Biochemist: The target is the biofilm development protein YmgB/AriR from Nostocales: MNSPALLYPSISTPAETAVKKIVDKIISSGIMSRQDHTLLTSTILANGDLTEGERRLINRVFDHIQTGQLKLSDW

The starting binder is a nanobody, numbered sequentially along its chain: QVQLQESGGGLVQAGGSLKLSCTASGLTFGNFFLGWFRQIARKKREFVASISTGGGRTNYLDSVKGRFIISRDDAKNTLYLQMNSLKPEDTAVYYCAANLLGIGYRIAESYNYWGQGTQVTVSS

Structure prediction before any mutation:
């Protein structure tokens, strides 16, 4: 017998998926351009209230800047 | 609809004080790094002060350190700038701004939302 909880989907919204793609690209490249920053922030803000998933993604970007793993270019 | 609105500007004698306020609607300040910029005619907006999410870190333009104090009250959705020992060179339009990522907090282009500005005039 299947529990309803096992059928309960863990859904990433299309909006959170779009933000994750942008963040993953930025982090993998090691460089955040002004264009990347604009695209990332406009995408997040178009979604309305900040979600927990988006907050975690923002924190990842910030942490990579703080540790020097991500450089700012064209700023 | 997001709106940031500054208040508290005006005319003040050199050596005097003013306290600026900025209140937001349609936006929860608690999620943002916040900053003050100022602009003299025909010049770029100049960074004045910033305050981190939670208020734990502040940064200041060197020429205002010790005279200006930035603070935030997230329960009131309000940002403040206490301006003491004002000088004529502090005369400018002062802008409140919100920066989602907190990255490039000295750079105006890093801020996502802006107020309309409030005039501060310091006479000698």

Where do they meet?

Structural biologist: On a largely hydrophobic target surface. Its helices supply Arg34, His37, Leu40, Thr41, Ile44, Leu45, Arg55, Ile58, Phe62 and Ile65, its strands Met32 and Leu72, and its loops Leu50 and Trp75. The nanobody approaches with CDR1 and CDR3. Every structure and change in binding we discuss is computed, not measured.

Biochemist: The opening round pairs Arg57→Thr in CDR2 with Gly104→Leu in CDR3. Arg57 has no steady contact, and Gly104 grazes the target's Trp75. True or false: this costs predicted binding.

Structural biologist: False; the predicted gain is large, and both substitutions carry forward. Thr57 stays clear of the target, Leu104 rests against its Leu72 and Trp75, and the binder's Glu109 now meets target Arg34. The added hydrophobic contact is a plausible cause, though this round cannot separate the substitutions.

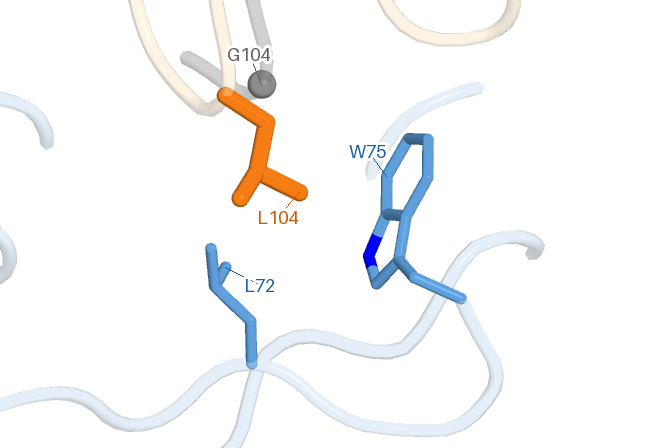
Gly104→Leu beside target Leu72 and Trp75, with the old side chain gray, the new one orange and target residues blue. Throughout, dashed lines are the polar contacts of just the one model drawn; only those that persist from model to model count as bonds in the text.

Biochemist: CDR1's Phe33 touches target Phe62, and CDR3's Ile103 touches target His37, Ile65 and Leu72. How does Phe33→Val with Ile103→Trp compare with the best design so far?

Structural biologist: It falls far short in predicted affinity. Val33 makes no lasting contact. Trp103 reaches target Met32, Leu40, Ile58, Val61, Phe62 and Ile65, but the binder's Asn31, Leu100 and Leu101 each lose a contact. The big ring may displace its neighbours, though Val33 could also be responsible.

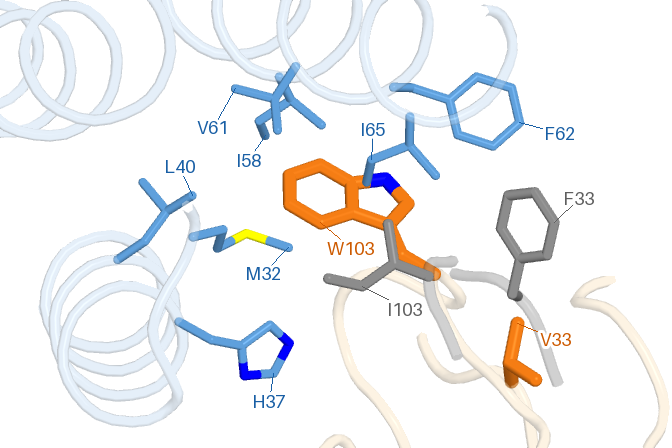
Ile103→Trp and Phe33→Val, with target residues including Met32, Leu40, Phe62 and Ile65.

Biochemist: Phe32, in CDR1, lies against the target's Leu45. Characterise the outcome of Phe32→Gln.

Structural biologist: Predicted binding is severely impaired, and the complex can no longer be modelled with confidence. A polar amide is probably a poor replacement for a phenyl ring covering leucine.

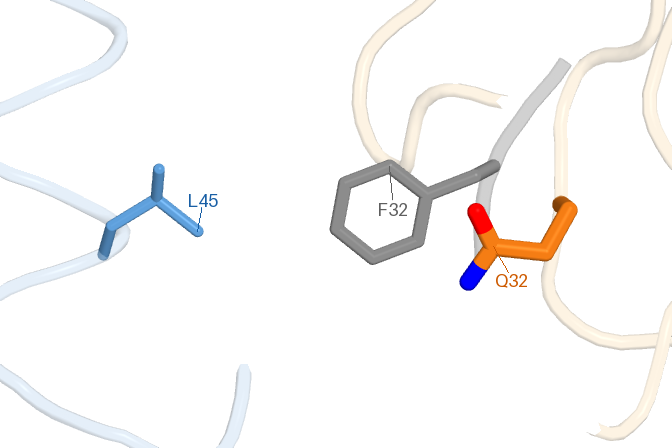
Phe32→Gln beside target Leu45.

Biochemist: CDR1's Asn31 touches target Leu50 and hydrogen-bonds to Arg55. CDR3's Leu100 sits among target Thr41, Ile44, Leu45 and Ile58. Does Asn31→Leu with Leu100→Ala make a stronger binder?

Structural biologist: No, a much weaker one by prediction, with no dependable placement on the target. Leucine's side chain cannot hydrogen-bond, and alanine would leave a hydrophobic hollow underfilled. Either could matter.

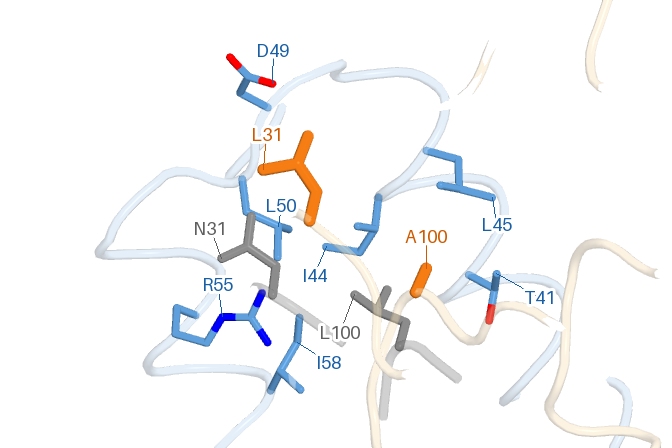
Leu100→Ala and Asn31→Leu, with target residues including Ile44, Leu45, Leu50, Arg55 and Ile58.

Biochemist: Ile103 still touches target His37, Ile65 and Leu72, while CDR3's Tyr113 leans on target Leu45. Is binding impaired by Ile103→Phe with Tyr113→Asp?

Structural biologist: Yes, heavily, in the prediction. Phe103 keeps those partners and adds Met32, while Asp113 only brushes Leu45. Putting a charge beside leucine is likely unfavorable, but the ring at 103 may contribute too.

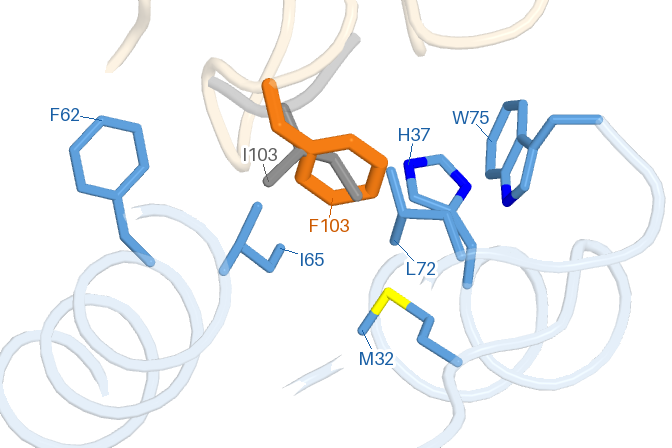
Ile103→Phe, with target residues including Met32, His37, Ile65 and Leu72.

Biochemist: Phe32 covers target Leu45, and CDR3's Gly102 skims target Phe62. What does Phe32→Leu with Gly102→Arg do to binding?

Structural biologist: It greatly weakens predicted binding, leaving no reliable pose. Leucine may not reproduce the ring's fit, and a long, charged arginine may find no room beside Phe62. Their effects cannot be separated.

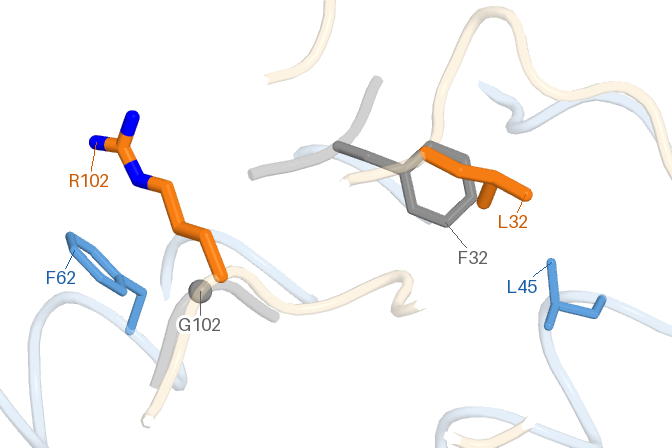
Gly102→Arg and Phe32→Leu, with target Leu45 and Phe62.

Biochemist: Leu100 fills its mostly hydrophobic hollow, and CDR3's Glu109 touches target Arg34. True or false: Leu100→Gln with Glu109→Asp costs binding.

Structural biologist: True, much predicted binding is lost. Neither new residue holds a contact, the nanobody shifts, and its Asn31, Phe32 and Leu101 lose their respective contacts with target Leu50, Leu45 and His37. I suspect that polar glutamine cannot anchor the loop, although the shorter aspartate may also cost something.

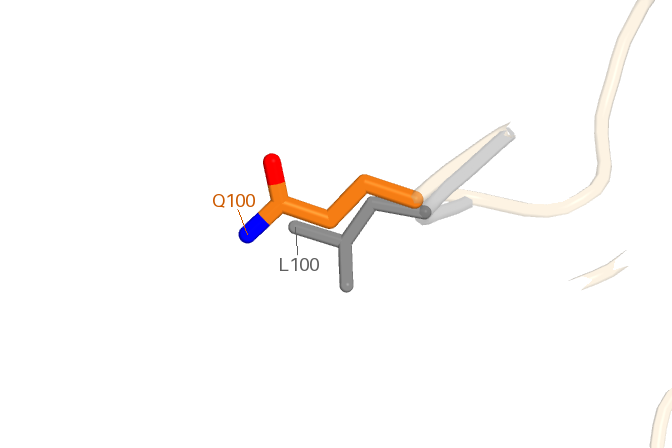
Leu100→Gln, with the old binder laid onto the new pose and no target residue near enough to draw.

Biochemist: Ala108, in CDR3, has no steady target contact. How does Ala108→Pro compare with the best design so far?

Structural biologist: It matches it closely in predicted affinity and is not carried forward. Pro108 also stays off the target, while the backbone of binder Asn31 gains a hydrogen bond to target Arg55. The loop apparently tolerates proline's rigidity here.

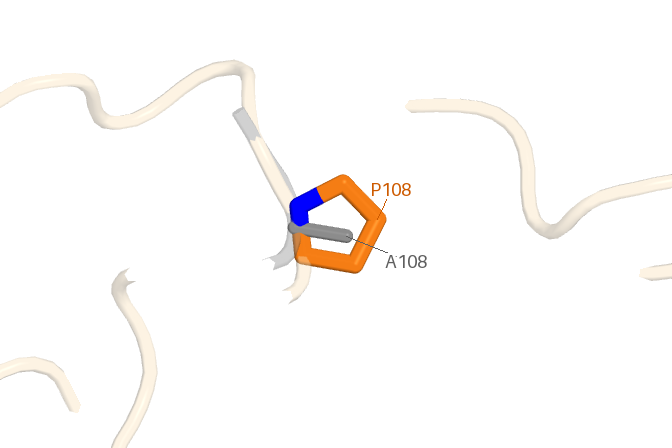
Ala108→Pro, with no target residue near enough to draw.

Biochemist: Both Phe32 and CDR3's Asn112 touch target Leu45, and Asn112 hydrogen-bonds to target Thr41. Characterise Phe32→Tyr with Asn112→Asp.

Structural biologist: Predicted binding is badly impaired, and the pose becomes uncertain. Tyrosine adds a hydroxyl near a hydrophobic patch, while aspartate brings a charge and removes the amide's hydrogen-bond donor. Either might be responsible.

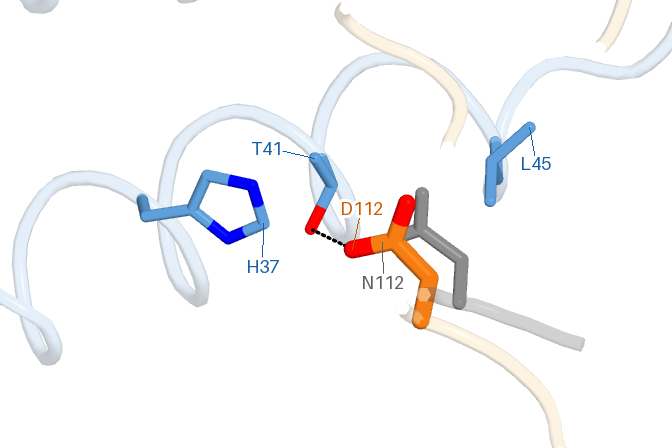
Asn112→Asp, with target His37, Thr41 and Leu45.

Biochemist: Phe33 still rests on target Phe62. Is the Phe33→Leu variant a stronger binder than the best design so far?

Structural biologist: Yes, it is predicted to be stronger, and Leu33 is kept. Yet it has no steady target contact, and the binder's Ile103 lets go of target His37. The contacts don't explain the gain.

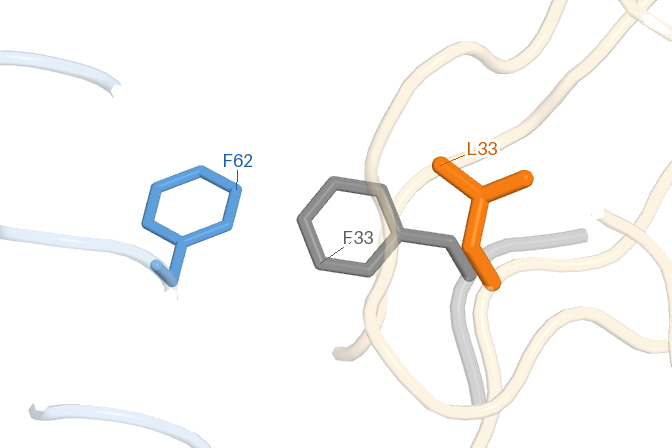
Phe33→Leu beside target Phe62.

Biochemist: Asn112 retains its hydrogen bond to target Thr41 and its contact with Leu45. Is binding impaired by Asn112→His alone?

Structural biologist: Yes, the predicted loss is large, and no trustworthy pose emerges. Histidine can hydrogen-bond, but its ring is bulkier and positions its nitrogens differently. Taken with the aspartate variant, this suggests a need for a small, neutral amide.

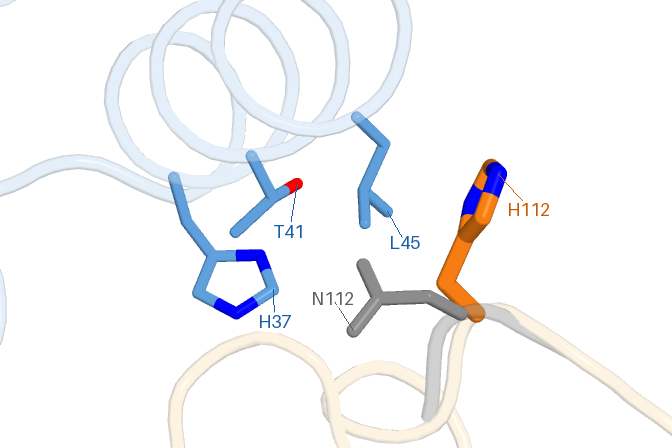
Asn112→His laid onto the earlier design's pose, with target His37, Thr41 and Leu45.

Biochemist: Asn31 touches target Leu50, and CDR3's Leu101 nestles among target Met32, His37, Leu40, Thr41 and Ile58. What does Asn31→Trp with Leu101→Thr do?

Structural biologist: It sharply weakens predicted binding. Trp31 touches target Asp49 and Leu50, while Thr101 keeps only His37, now with a hydrogen bond. The binder's Ile103 loses target Phe62, and its Ile107 loses Trp75. That bond probably cannot repay the lost hydrophobic burial, though Trp31 may share the blame.

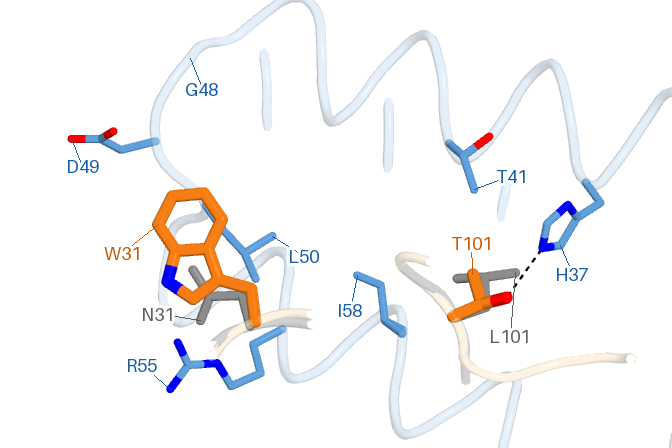
Leu101→Thr and Asn31→Trp, with target residues including His37, Thr41, Asp49, Leu50 and Ile58.

Biochemist: Leu100 still sits against target Thr41, Ile44, Leu45 and Ile58, and Glu109 against Arg34. True or false: Leu100→Ser with Glu109→Arg costs binding.

Structural biologist: True, the predicted loss is severe, with no convincing pose. Serine is small and polar, and Arg109 could repel target Arg34. Alanine, glutamine and serine at 100 all accompany large losses, which points to a need for hydrophobic bulk, although each comes with another substitution.

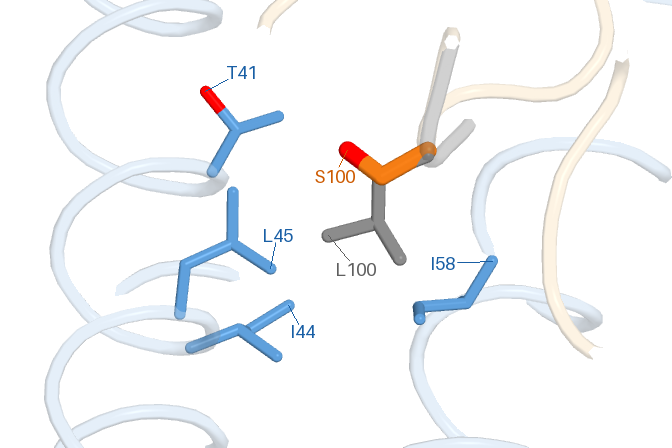
Leu100→Ser laid onto the earlier design's pose, with target Thr41, Ile44, Leu45 and Ile58.

Biochemist: Thr57 makes no steady target contact. How does the reversal Thr57→Arg compare with the best design so far?

Structural biologist: Predicted affinity is about the same, so Thr57 stays. Arginine finds no lasting partner either. This position seems indifferent, which suggests that Leu104 supplies the opening round's gain.

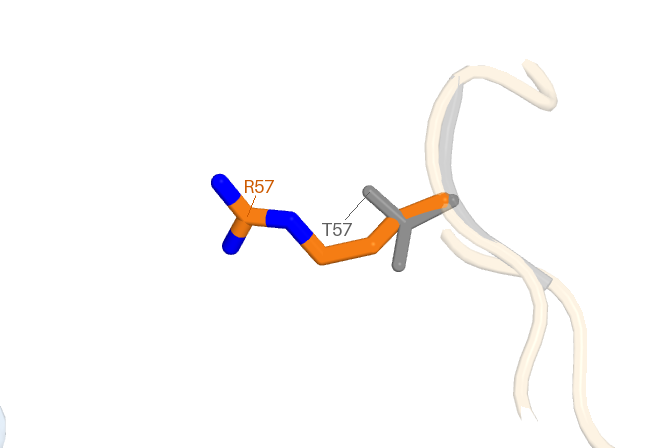
Thr57→Arg, with no target residue near enough to draw.

Biochemist: Ile103 now touches target Phe62 and Ile65, and Leu104 touches target Leu72 and Trp75. Characterise Ile103→Phe with Leu104→Gly.

Structural biologist: Predicted binding is greatly impaired. Gly104 holds no contact, while Phe103 keeps Phe62 and Ile65 and spreads to Met32, His37, Leu72 and Trp75. Touching the same target residues apparently does not replace the fit of two aliphatic side chains.

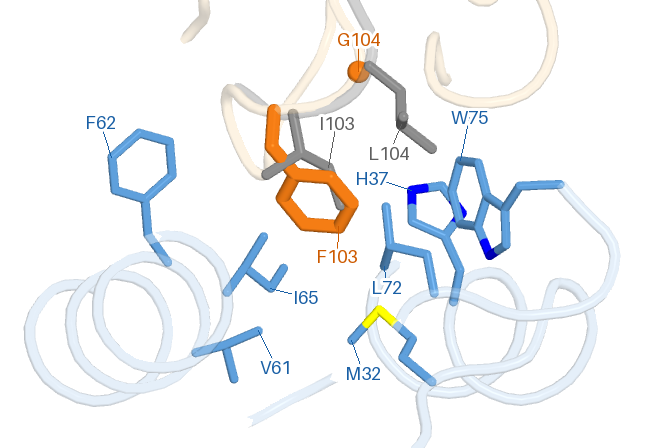
Ile103→Phe and Leu104→Gly, with target residues including Phe62, Ile65, Leu72 and Trp75.

Biochemist: Ala108 remains off the target, while CDR3's Ser110 touches target Trp75. Does Ala108→Pro with Ser110→Gly make a stronger binder?

Structural biologist: Yes, stronger by prediction, and both carry forward. Pro108 makes no steady contact, Gly110 just grazes target His37, and binder Glu109 leaves target Arg34. Proline alone is neutral in the earlier design, so glycine, or the pairing, may let the loop settle better. The contacts offer no clear explanation.

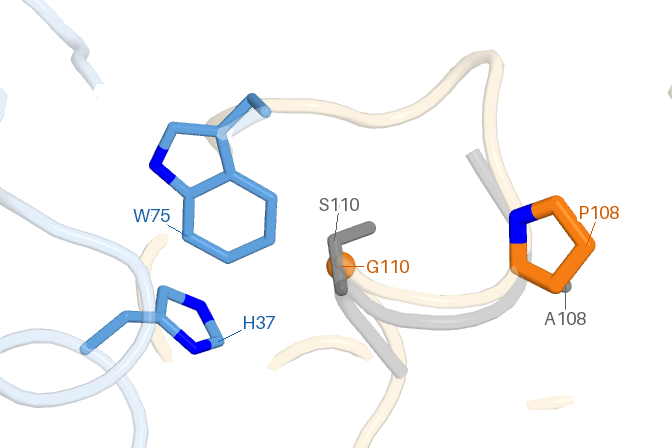
Ser110→Gly and Ala108→Pro, with target His37 and Trp75.

Biochemist: Leu33 has no steady contact, and Gly110 only skims target His37. Is binding impaired by Leu33→Ile with Gly110→Ser?

Structural biologist: Yes, by a wide predicted margin. Ile33 stays off the target. Ser110 regains target Trp75 as binder Glu109 loses it, and binder Ile103 regains His37. Serine may undo the previous gain. Isoleucine, like valine, also branches near the backbone, which might suit position 33 poorly, but neither appears alone.

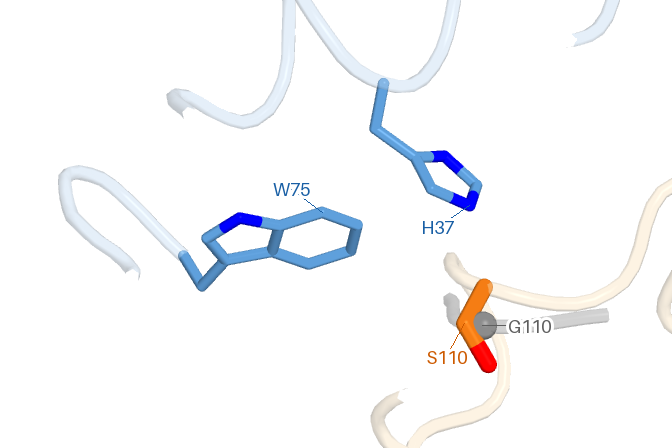
Gly110→Ser, with target His37 and Trp75.

Biochemist: Ile103 lies against target Phe62 and Ile65. What does Ile103→His do to binding?

Structural biologist: It weakens predicted binding considerably, although His103 touches the same residues. A flat, polar ring probably suits this hydrophobic spot poorly. Since variants with phenylalanine or tryptophan here also fare badly, shape may matter as well as polarity.

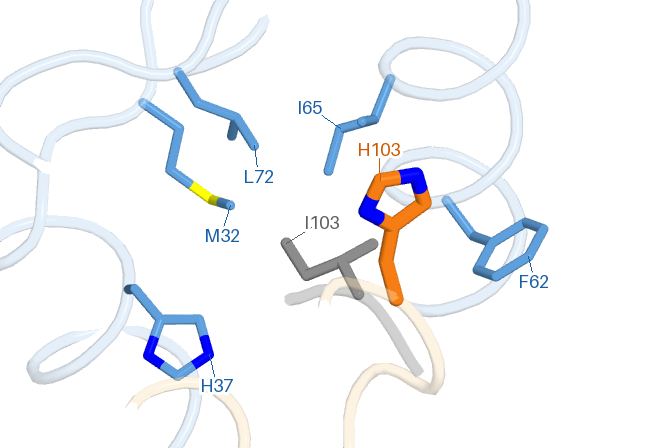
Ile103→His, with target residues including Phe62 and Ile65.

Biochemist: Which design comes out best overall?

Structural biologist: The one carrying Phe33→Leu, Arg57→Thr, Gly104→Leu, Ala108→Pro and Ser110→Gly. Its interface is confidently modelled, and its predicted binding is far better than the starting design's.

Its sequence is: QVQLQESGGGLVQAGGSLKLSCTASGLTFGNFLLGWFRQIARKKREFVASISTGGGTTNYLDSVKGRFIISRDDAKNTLYLQMNSLKPEDTAVYYCAANLLGILYRIPEGYNYWGQGTQVTVSS

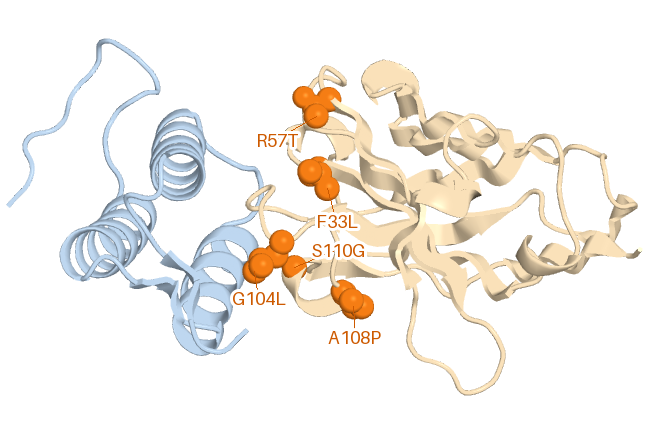
The final complex, with the target pale blue, the binder pale orange and side chains that differ from the start as orange spheres.

Biochemist: What does this target want from a binder?

Structural biologist: The predictions favor an aliphatic stretch in CDR3. Leu100 fits against target Thr41, Ile44, Leu45 and Ile58; Leu101 against Met32, Leu40, Thr41 and Ile58; Ile103 against Phe62 and Ile65; and Leu104 against Leu72 and Trp75. Alongside, binder Phe32 and Tyr113 cover target Leu45, Asn112 offers a neutral amide to Thr41, Asn31 touches Leu50, and Glu109 touches Trp75. Single substitutions support Phe32, Ile103 and Asn112 most directly.

The predictions also favor leucine at binder position 33 and glycine at 110 alongside Pro108, despite little direct contact, while 57 accepts threonine or arginine. They argue against small or polar replacements for the CDR3 leucines, rings at 103, charges beside target Leu45 and, less certainly, bulk at 102. A side chain that touches more of this target does not necessarily improve predicted binding.